# Mutations in an antibody Fv modelled against anaerobic ribonucleoside-triphosphate reductase activating protein

The target was the anaerobic ribonucleoside-triphosphate reductase activating protein of Peptoniphilus.

Target sequence: MNYGNYAQIRPLDVANGPGIRVSVFVTGCSRKCKNCFNEPYQDPSYGDPWTEETTKTLIEYLSRPEVAGLTLLGGEPMENTWLHKVLADVKKEIPTSVWIYSGFTFEEILADPEKLKLLEACDVLVDGPFVEAKKNLKLAFRGSENQRILDIPKSLKAHKAIKKERDD

Starting Fv, with heavy (HC) and light (LC) chains each numbered sequentially: VH: EVQLVQSGAEVKKPGASVKVSCKASGYQDEIHGISWVRQAPGQRLEWMGYISPTGRIIKYNEKFTGRVTITRDTSASTAYMELSSLRSEDTAVYYCARFVHQIILFSDDERDYWGQGTLVTVSS VL: DIQMTQSPSSLSASVGDRVTITCRASQDIFNMLNWYQQKPGKAPKLLLYYAFFSHSGVPSRFSGSGSGTDYTLTISSLQPEDFATYFCQQLSRLRLTFGGGTKVEIK

Structure prediction before any mutation:
Amino acid sequence: MNYGNYAQIRPLDVANGPGIRVSVFVTGCSRKCKNCFNEPYQDPSYGDPWTEETTKTLIEYLSRPEVAGLTLLGGEPMENTWLHKVLADVKKEIPTSVWIYSGFTFEEILADPEKLKLLEACDVLVDGPFVEAKKNLKLAFRGSENQRILDIPKSLKAHKAIKKERDD
Amino acid sequence: EVQLVQSGAEVKKPGASVKVSCKASGYQDEIHGISWVRQAPGQRLEWMGYISPTGRIIKYNEKFTGRVTITRDTSASTAYMELSSLRSEDTAVYYCARFVHQIILFSDDERDYWGQGTLVTVSS
Amino acid sequence: DIQMTQSPSSLSASVGDRVTITCRASQDIFNMLNWYQQKPGKAPKLLLYYAFFSHSGVPSRFSGSGSGTDYTLTISSLQPEDFATYFCQQLSRLRLTFGGGTKVEIK
């Protein structure tokens, strides 16, 4: 399995999930969202190739005591299913909670075996495409009202989307 | 059938050091990340530190202020915890444990493993 | 660090009673919470993980609920063998923290 590309790793991010997180912004997105927050990251050739050394650096960032977890976002993480190998390697070394942002819905992800494999390694999914007409800057951790913050283990057990109780 | 087997009970004088071993045994030789916790009589469990499977990540509870050293020998599938400058309040049962943080597993039998515990008694 | 506040510290109940034990975390732990049973002189035994999934071989009378900062262990019909200390553990950070425990005594 080959790695893909990433735009950046933010070692101390307070904007993309609860607490201080390490955020990985991957590149590549086939979705044509207008006014996407991360438009430059839609190009899969933008950024740098992920390597084994990148994974080692990520583990070191996640080992810091102030870090609450890992957030996957950027372009489209569910079009970067190689992230499953990265998460497996990280979790072998160090425990971490994982938030993932995707323009795909939970239901769409369930229908794709490779996307499901990545989802199973995550704890919280912020799903759904950004919809400009439903934009609401007051929302915690999401950009538009159609998007949901889902508890992945509960949703997978129930075979239906279950919202995380505290989405403020 | 993986087990964590700890070294035996120890009696120490104040100011001494103790080194507790934790050997992973069973079909698989791979040692997992190991946490060390202790439990003084009648007290809650208290985290002392962690060592990753490769030994690259080692973290300590700052309460022990440089008195704890955690190491591993990957060739022997063994982790060690050394606590120096012992005080009477360090009398406790010391556990090594592996905690599984992967939430969705296909086999629930691989959750956590605890060593049997090592009683360390610090008395004059 | 994440403080775990557990209540009650002890309780007495009869065989067949419903028992409820709570843990509150000082911040969101994302359901990364285990429940343990510990009998004197023994290592802890895992009951529930991820706040509500049962470990292999754990009787169905043990159930968990909650999210965010507030979590509950319920024993639906207390049995004589359930006389023990119960405690929670958060695993949302590398630094683990534990509840103070609840000693369950049978009347």

Nothing was measured in the laboratory: all structures were predicted, and each mutation's effect was judged from the computed interface.

## HC Y50N

The first design replaced HC Y50, in CDR-H2, with asparagine. The starting Fv, which served as the baseline, had no reliable placement on the target, so the tyrosine had no assignable contacts. The mutation was predicted to diminish binding and was dropped. The variant's placement was also uncertain, leaving no structural explanation.

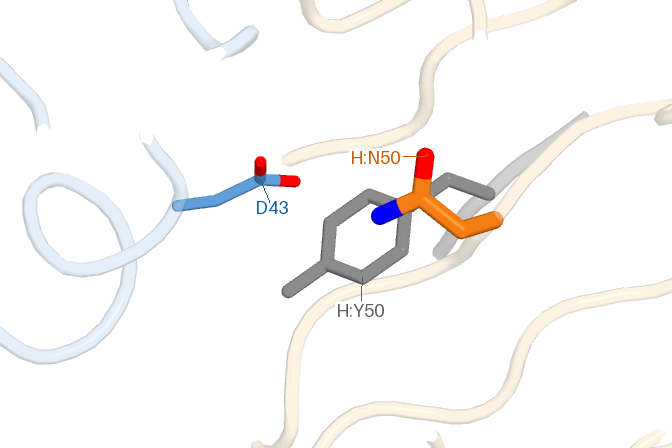
HC Y50N near target D43, with the old binder superposed on the new pose, the old side chain gray, the new one orange and the target blue. The close-ups each come from a single predicted structure, whose polar contacts are dashed; the text follows the consensus of the predictions, so the two can differ.

## HC Y50M

The same tyrosine, still without known partners, was changed to the flexible, nonpolar methionine. The result was a predicted loss, and the baseline was kept. This variant could not be placed reliably either, so contacts did not account for the difference.

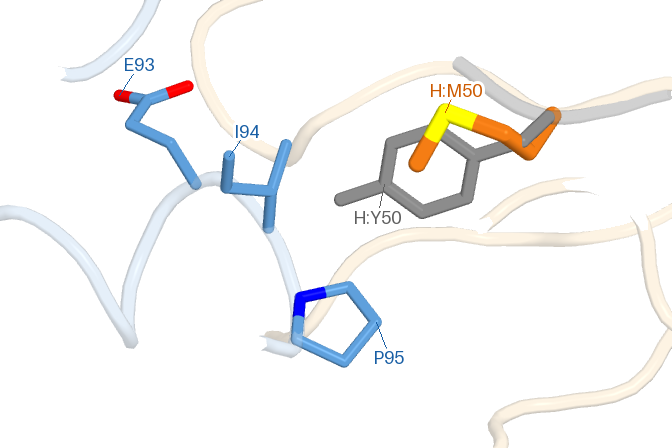
HC Y50M with target E93, I94 and P95.

## HC R56Y

HC R56, another CDR-H2 residue with no defined contacts, became tyrosine. This was predicted to stabilize the complex, and the design became the baseline. The Fv now adopted a credible pose, with HC Y56 lying against target E60 and hydrogen-bonding to it. Exchanging a flexible cation for a neutral ring may have suited a surface that carries lysine and hydrophobic groups as well as acids.

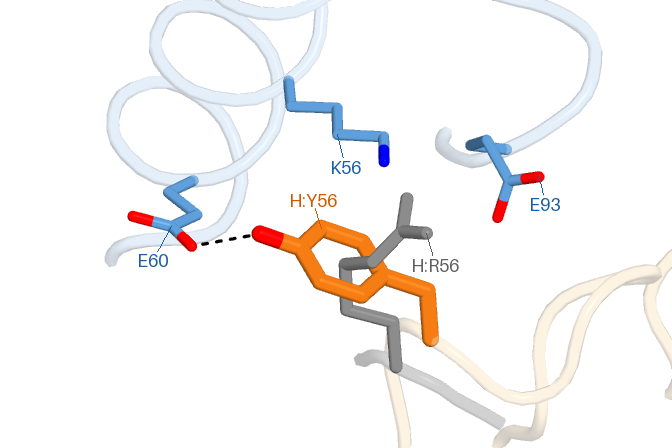
HC R56Y with target K56, E60 and E93.

## HC K59Y

In the new baseline, HC K59 of CDR-H2 rested against S63 in a target helix. Changing it to tyrosine brought a large predicted loss, and the mutation was discarded. The Fv no longer had a dependable pose. The rigid ring may have been hard to accommodate where lysine could bend, although no contacts were available to confirm this.

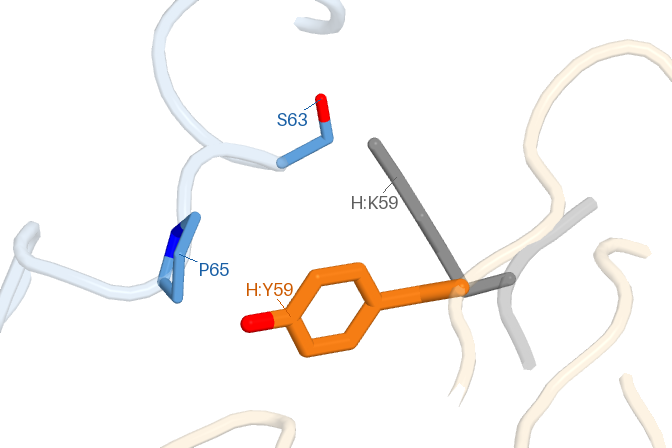
HC K59Y with target S63 and P65.

## LC F30N

LC F30, in CDR-L1, packed against target P18 and A68. Its replacement by asparagine was predicted to boost binding and was carried forward. LC N30 hydrogen-bonded to K164 in a target loop, while HC I104 gained contact with target P153 and LC Y50 with target D151. The smaller, polar side chain probably allowed the neighboring loops to settle closer to this region.

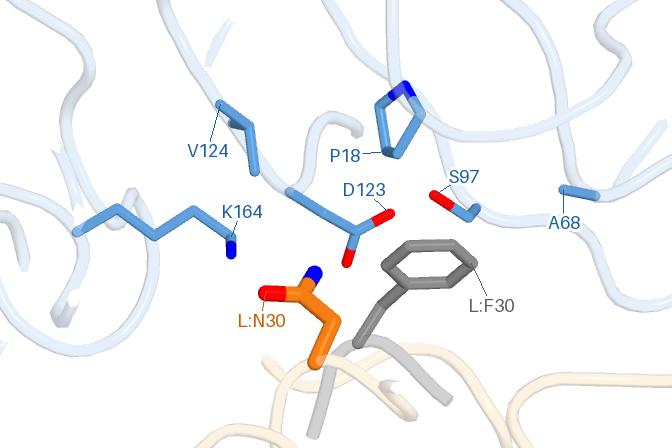
LC F30N with target residues including P18, A68 and K164.

## HC I104L

HC I104, in CDR-H3, touched target E120, P153 and L156. Substituting its isomer leucine left predicted binding essentially unchanged, and isoleucine was retained. HC L104 made no persistent contact with the target, which suggested that the packing at this position contributed little in this baseline.

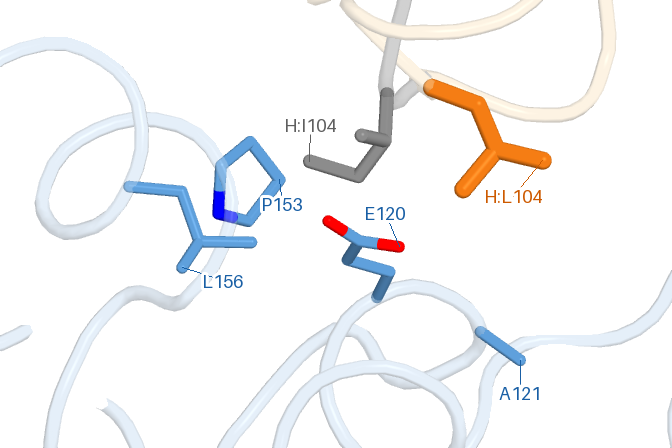
HC I104L with target E120, A121, P153 and L156.

## HC H101F

HC H101 of CDR-H3 lay against P95 in a target loop and was mutated to phenylalanine. A large predicted gain followed, making this design the baseline. HC F101 covered both I94 and P95 of the target, a hydrophobic patch likely better matched by a nonpolar ring than by imidazole.

CDR-H2 also engaged differently. HC Y50 packed against target E93, the HC T54 backbone hydrogen-bonded to that glutamate, and HC Y56 reached target K56. Contacts of HC K59 with target S63 and of LC R93 with target A68 disappeared. The benefit thus seemed to involve a reseating of the Fv as well as local packing.

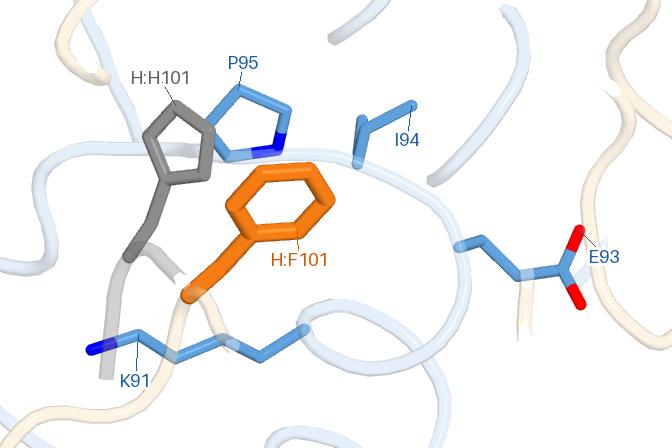
HC H101F with target K91, E93, I94 and P95.

## HC Y50N in the updated baseline

HC Y50 now packed against target E93 and hydrogen-bonded to the backbone of target K92 and E93. In this setting, asparagine made no appreciable difference to predicted binding and was not adopted.

HC N50 only grazed target E93. The HC E30 salt bridge to target K92 was lost, as were the hydrogen bonds from HC S52 and the HC T54 backbone to target E93. New contacts may have compensated: HC F101 with target K91, HC I104 with target L156, and a hydrogen bond from LC R93 to the target P65 backbone. The same mutation had been unfavorable in the starting Fv, so its effect depended on the surrounding design.

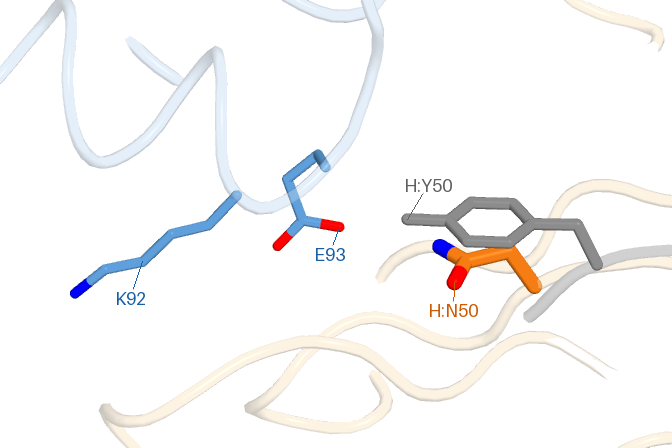
HC Y50N with target K92 and E93.

## HC P53Q

HC P53, in CDR-H2, sat against the helical target residues K92 and E93. Mutation to glutamine was predicted to destabilize the complex, and proline was kept. HC Q53 still touched target K92 and formed a main-chain hydrogen bond with it. However, HC Y56 moved from target K56 toward E60 and E93, and target E93 lost HC Y50 packing and its bond to the HC T54 backbone. Proline's rigidity probably helped hold the loop in shape.

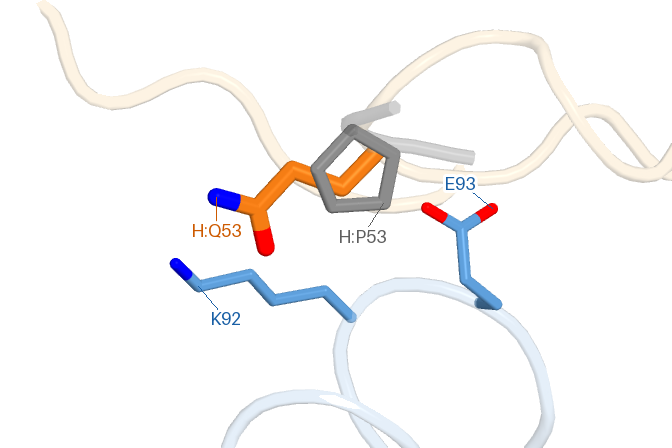
HC P53Q with target K92 and E93.

## LC L94V

LC L94, in CDR-L3, contacted target P95 and was shortened to valine. The prediction was neutral, so the baseline stood. LC V94 touched both I94 and P95 of the target, suggesting that either aliphatic residue could serve beside this patch.

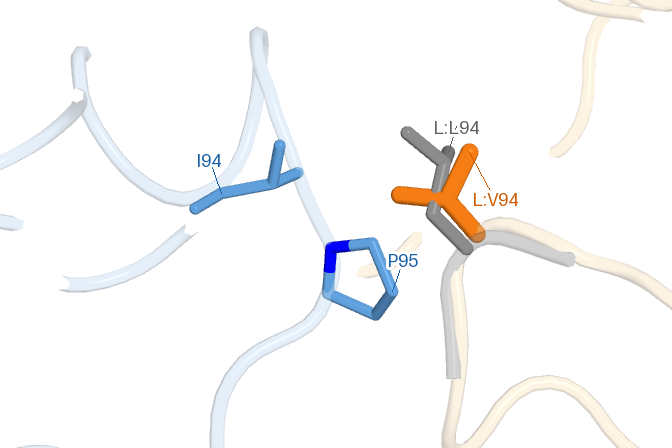
LC L94V with target I94 and P95.

## HC F101Q

The HC F101 ring, which covered target I94 and P95, was exchanged for glutamine. This was predicted to diminish binding sharply and was rejected. HC Q101 kept contact with target P95 and hydrogen-bonded to the backbone of target K91 and T96, but no longer packed against target I94.

The pose shifted, bringing HC I57 and K59 onto target S63 and LC R93 onto target A68. The contacts that HC Y50, T54 and Y56 had gained alongside phenylalanine were lost. Together with the histidine result, this implied that hydrophobic coverage mattered more here than hydrogen bonding.

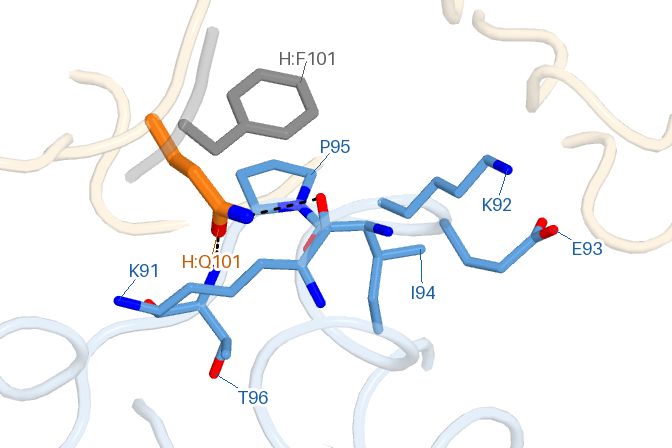
HC F101Q with target residues K91 through T96.

## LC N30W

LC N30, by now only in marginal contact with target K164, was changed to tryptophan. The design showed a large predicted loss and was set aside. The indole packed against target P18, W99 and K164, and LC Y50 gained a hydrogen bond to target K164, while HC I104 left target E120. Since asparagine had outperformed both aromatic residues, bulk here probably interfered with the seating of the Fv despite its local contacts.

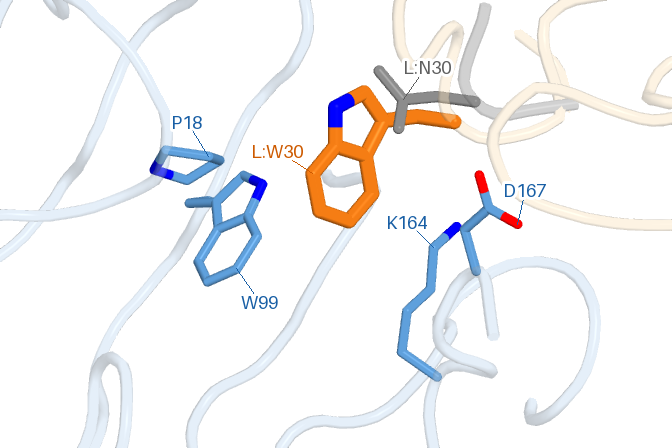
LC N30W with target P18, W99, K164 and D167.

## LC F53R

LC F53, in CDR-L2, lay against P153 and K157 in a target helix. Arginine at this position was predicted to destabilize the complex severely, and the baseline was unchanged. No trustworthy pose remained. Removing the ring and introducing positive charge near target K154 and K157 were both plausible causes.

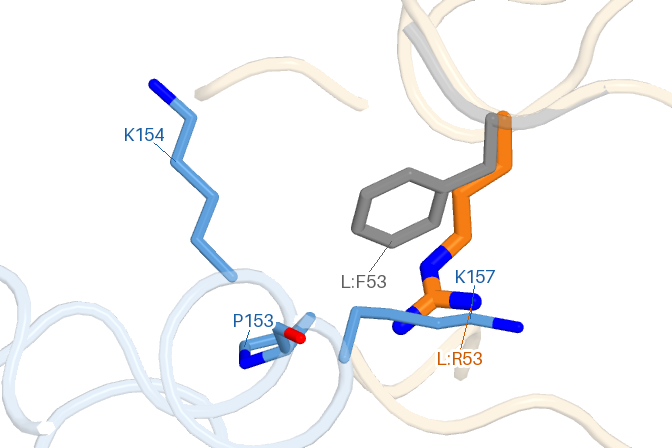
LC F53R superposed on the baseline pose, with target P153, K154 and K157.

## HC Y56E

HC Y56, which packed against target K56 and I59 in this baseline, was mutated to glutamate. The predicted loss was large, and tyrosine stayed. The new carboxylate lay close to that of target E93, and the HC T54 backbone bond to E93 disappeared. Charge repulsion, together with the loss of nonpolar packing, was the likely reason.

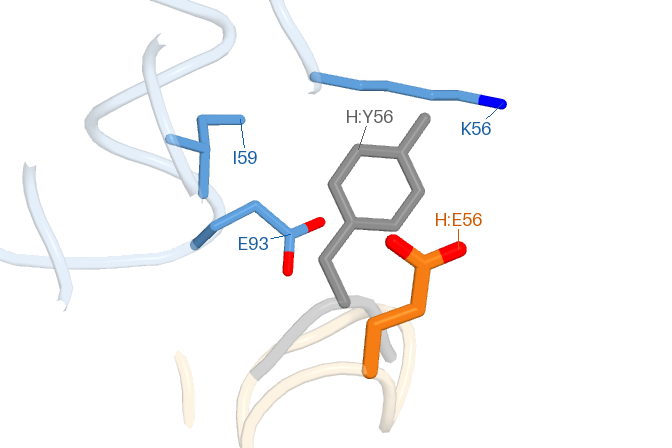
HC Y56E with target K56, I59 and E93.

## HC Q102V

HC Q102, in CDR-H3, leaned on target K91 and was replaced with valine. Binding was predicted to diminish greatly, so the mutation was not kept. HC V102 still touched target K91, and the local contact therefore did not explain the result. Elsewhere, LC R93 returned to target A68, HC Y56 left target K56, and target E93 lost HC Y50 packing and the HC T54 backbone bond. The β-branched residue may have altered CDR-H3 and, through it, the fit of CDR-H2.

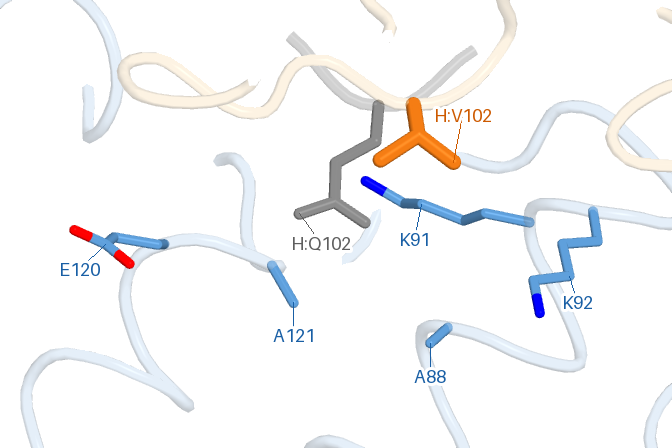
HC Q102V with target residues including K91, K92 and E120.

## LC F53L

LC F53, the partner of target P153 and K157, was next changed to leucine. This was predicted to destabilize the complex substantially and was discarded. LC L53 reached only target K157. LC Y50 lost its hydrogen bond to target D151, HC I104 left target E120, and HC Y56 left target K56.

New packing of LC F52 on target P153 and HC L105 on target L156 did not offset this, nor did a salt bridge between LC D28 and target K164. Because leucine is uncharged, the arginine and leucine results together pointed to a need for the ring's broad, flat surface.

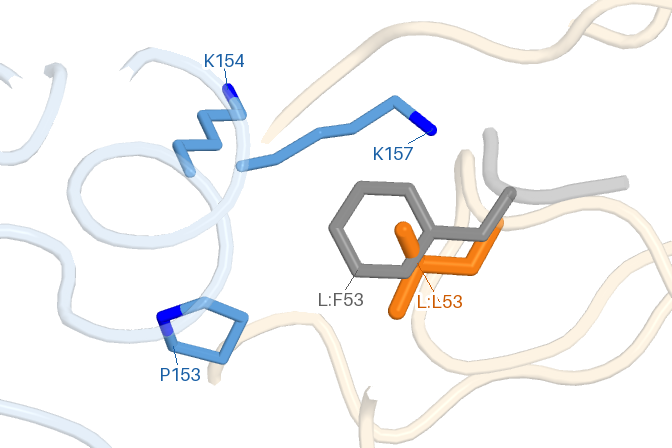
LC F53L with target P153, K154 and K157.

## HC Y56L

HC Y56, lying against target K56 and I59, was replaced with leucine. Predicted binding stayed about level, and the baseline was retained. HC L56 preserved that packing and also touched target E60. An uncharged side chain with enough nonpolar surface therefore appeared sufficient, without a ring or hydroxyl.

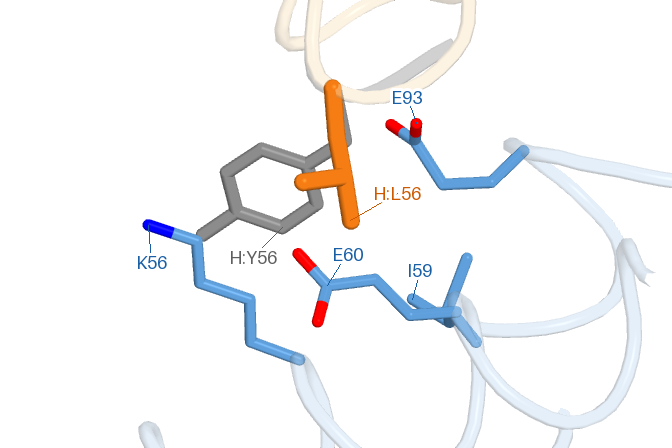
HC Y56L with target K56, I59, E60 and E93.

## The resulting design and the target's preferences

The best design combined HC R56Y/H101F with LC F30N. It had a confidently modelled interface and a large predicted gain over the starting Fv.

Its sequence: VH: EVQLVQSGAEVKKPGASVKVSCKASGYQDEIHGISWVRQAPGQRLEWMGYISPTGYIIKYNEKFTGRVTITRDTSASTAYMELSSLRSEDTAVYYCARFVFQIILFSDDERDYWGQGTLVTVSS VL: DIQMTQSPSSLSASVGDRVTITCRASQDINNMLNWYQQKPGKAPKLLLYYAFFSHSGVPSRFSGSGSGTDYTLTISSLQPEDFATYFCQQLSRLRLTFGGGTKVEIK

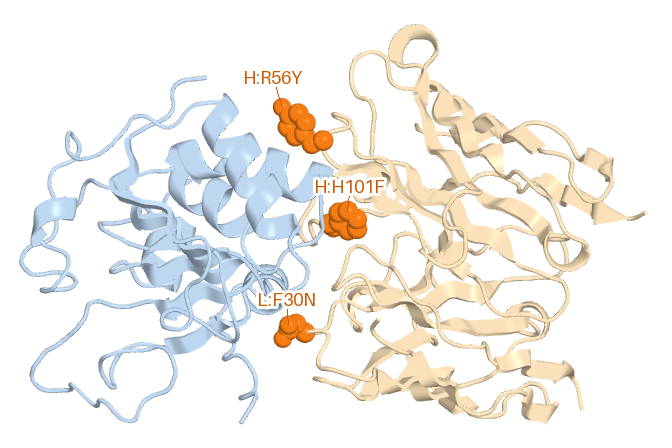
The whole complex, with the target pale blue, the Fv pale orange and the side chains that differ from the start as orange spheres.

The predictions favored an interface resting on two regions of the target. At the first, spanning K91 to P95 and the nearby K56 and I59, they favored a nonpolar ring at HC 101 over target I94 and P95, and tyrosine or leucine at HC 56. Proline at HC 53 and glutamine at HC 102 were worth preserving, apparently because they supported the fit of CDR-H2 around target E93. At the second region, they favored phenylalanine at LC 53 across target P153 and K157, with LC Y50 hydrogen-bonded to target D151 and a small polar residue at LC 30 near target K164.

Conservative aliphatic exchanges were tolerated at HC 104 and LC 94, as was asparagine at HC 50 once HC F101 was present. The predictions disfavored charge at HC 56, polar residues at HC 101, valine at HC 102, tyrosine at HC 59, bulky aromatics at LC 30 and removal of the ring at LC 53. Additional local contacts did not secure a predicted gain when the rest of the interface was displaced.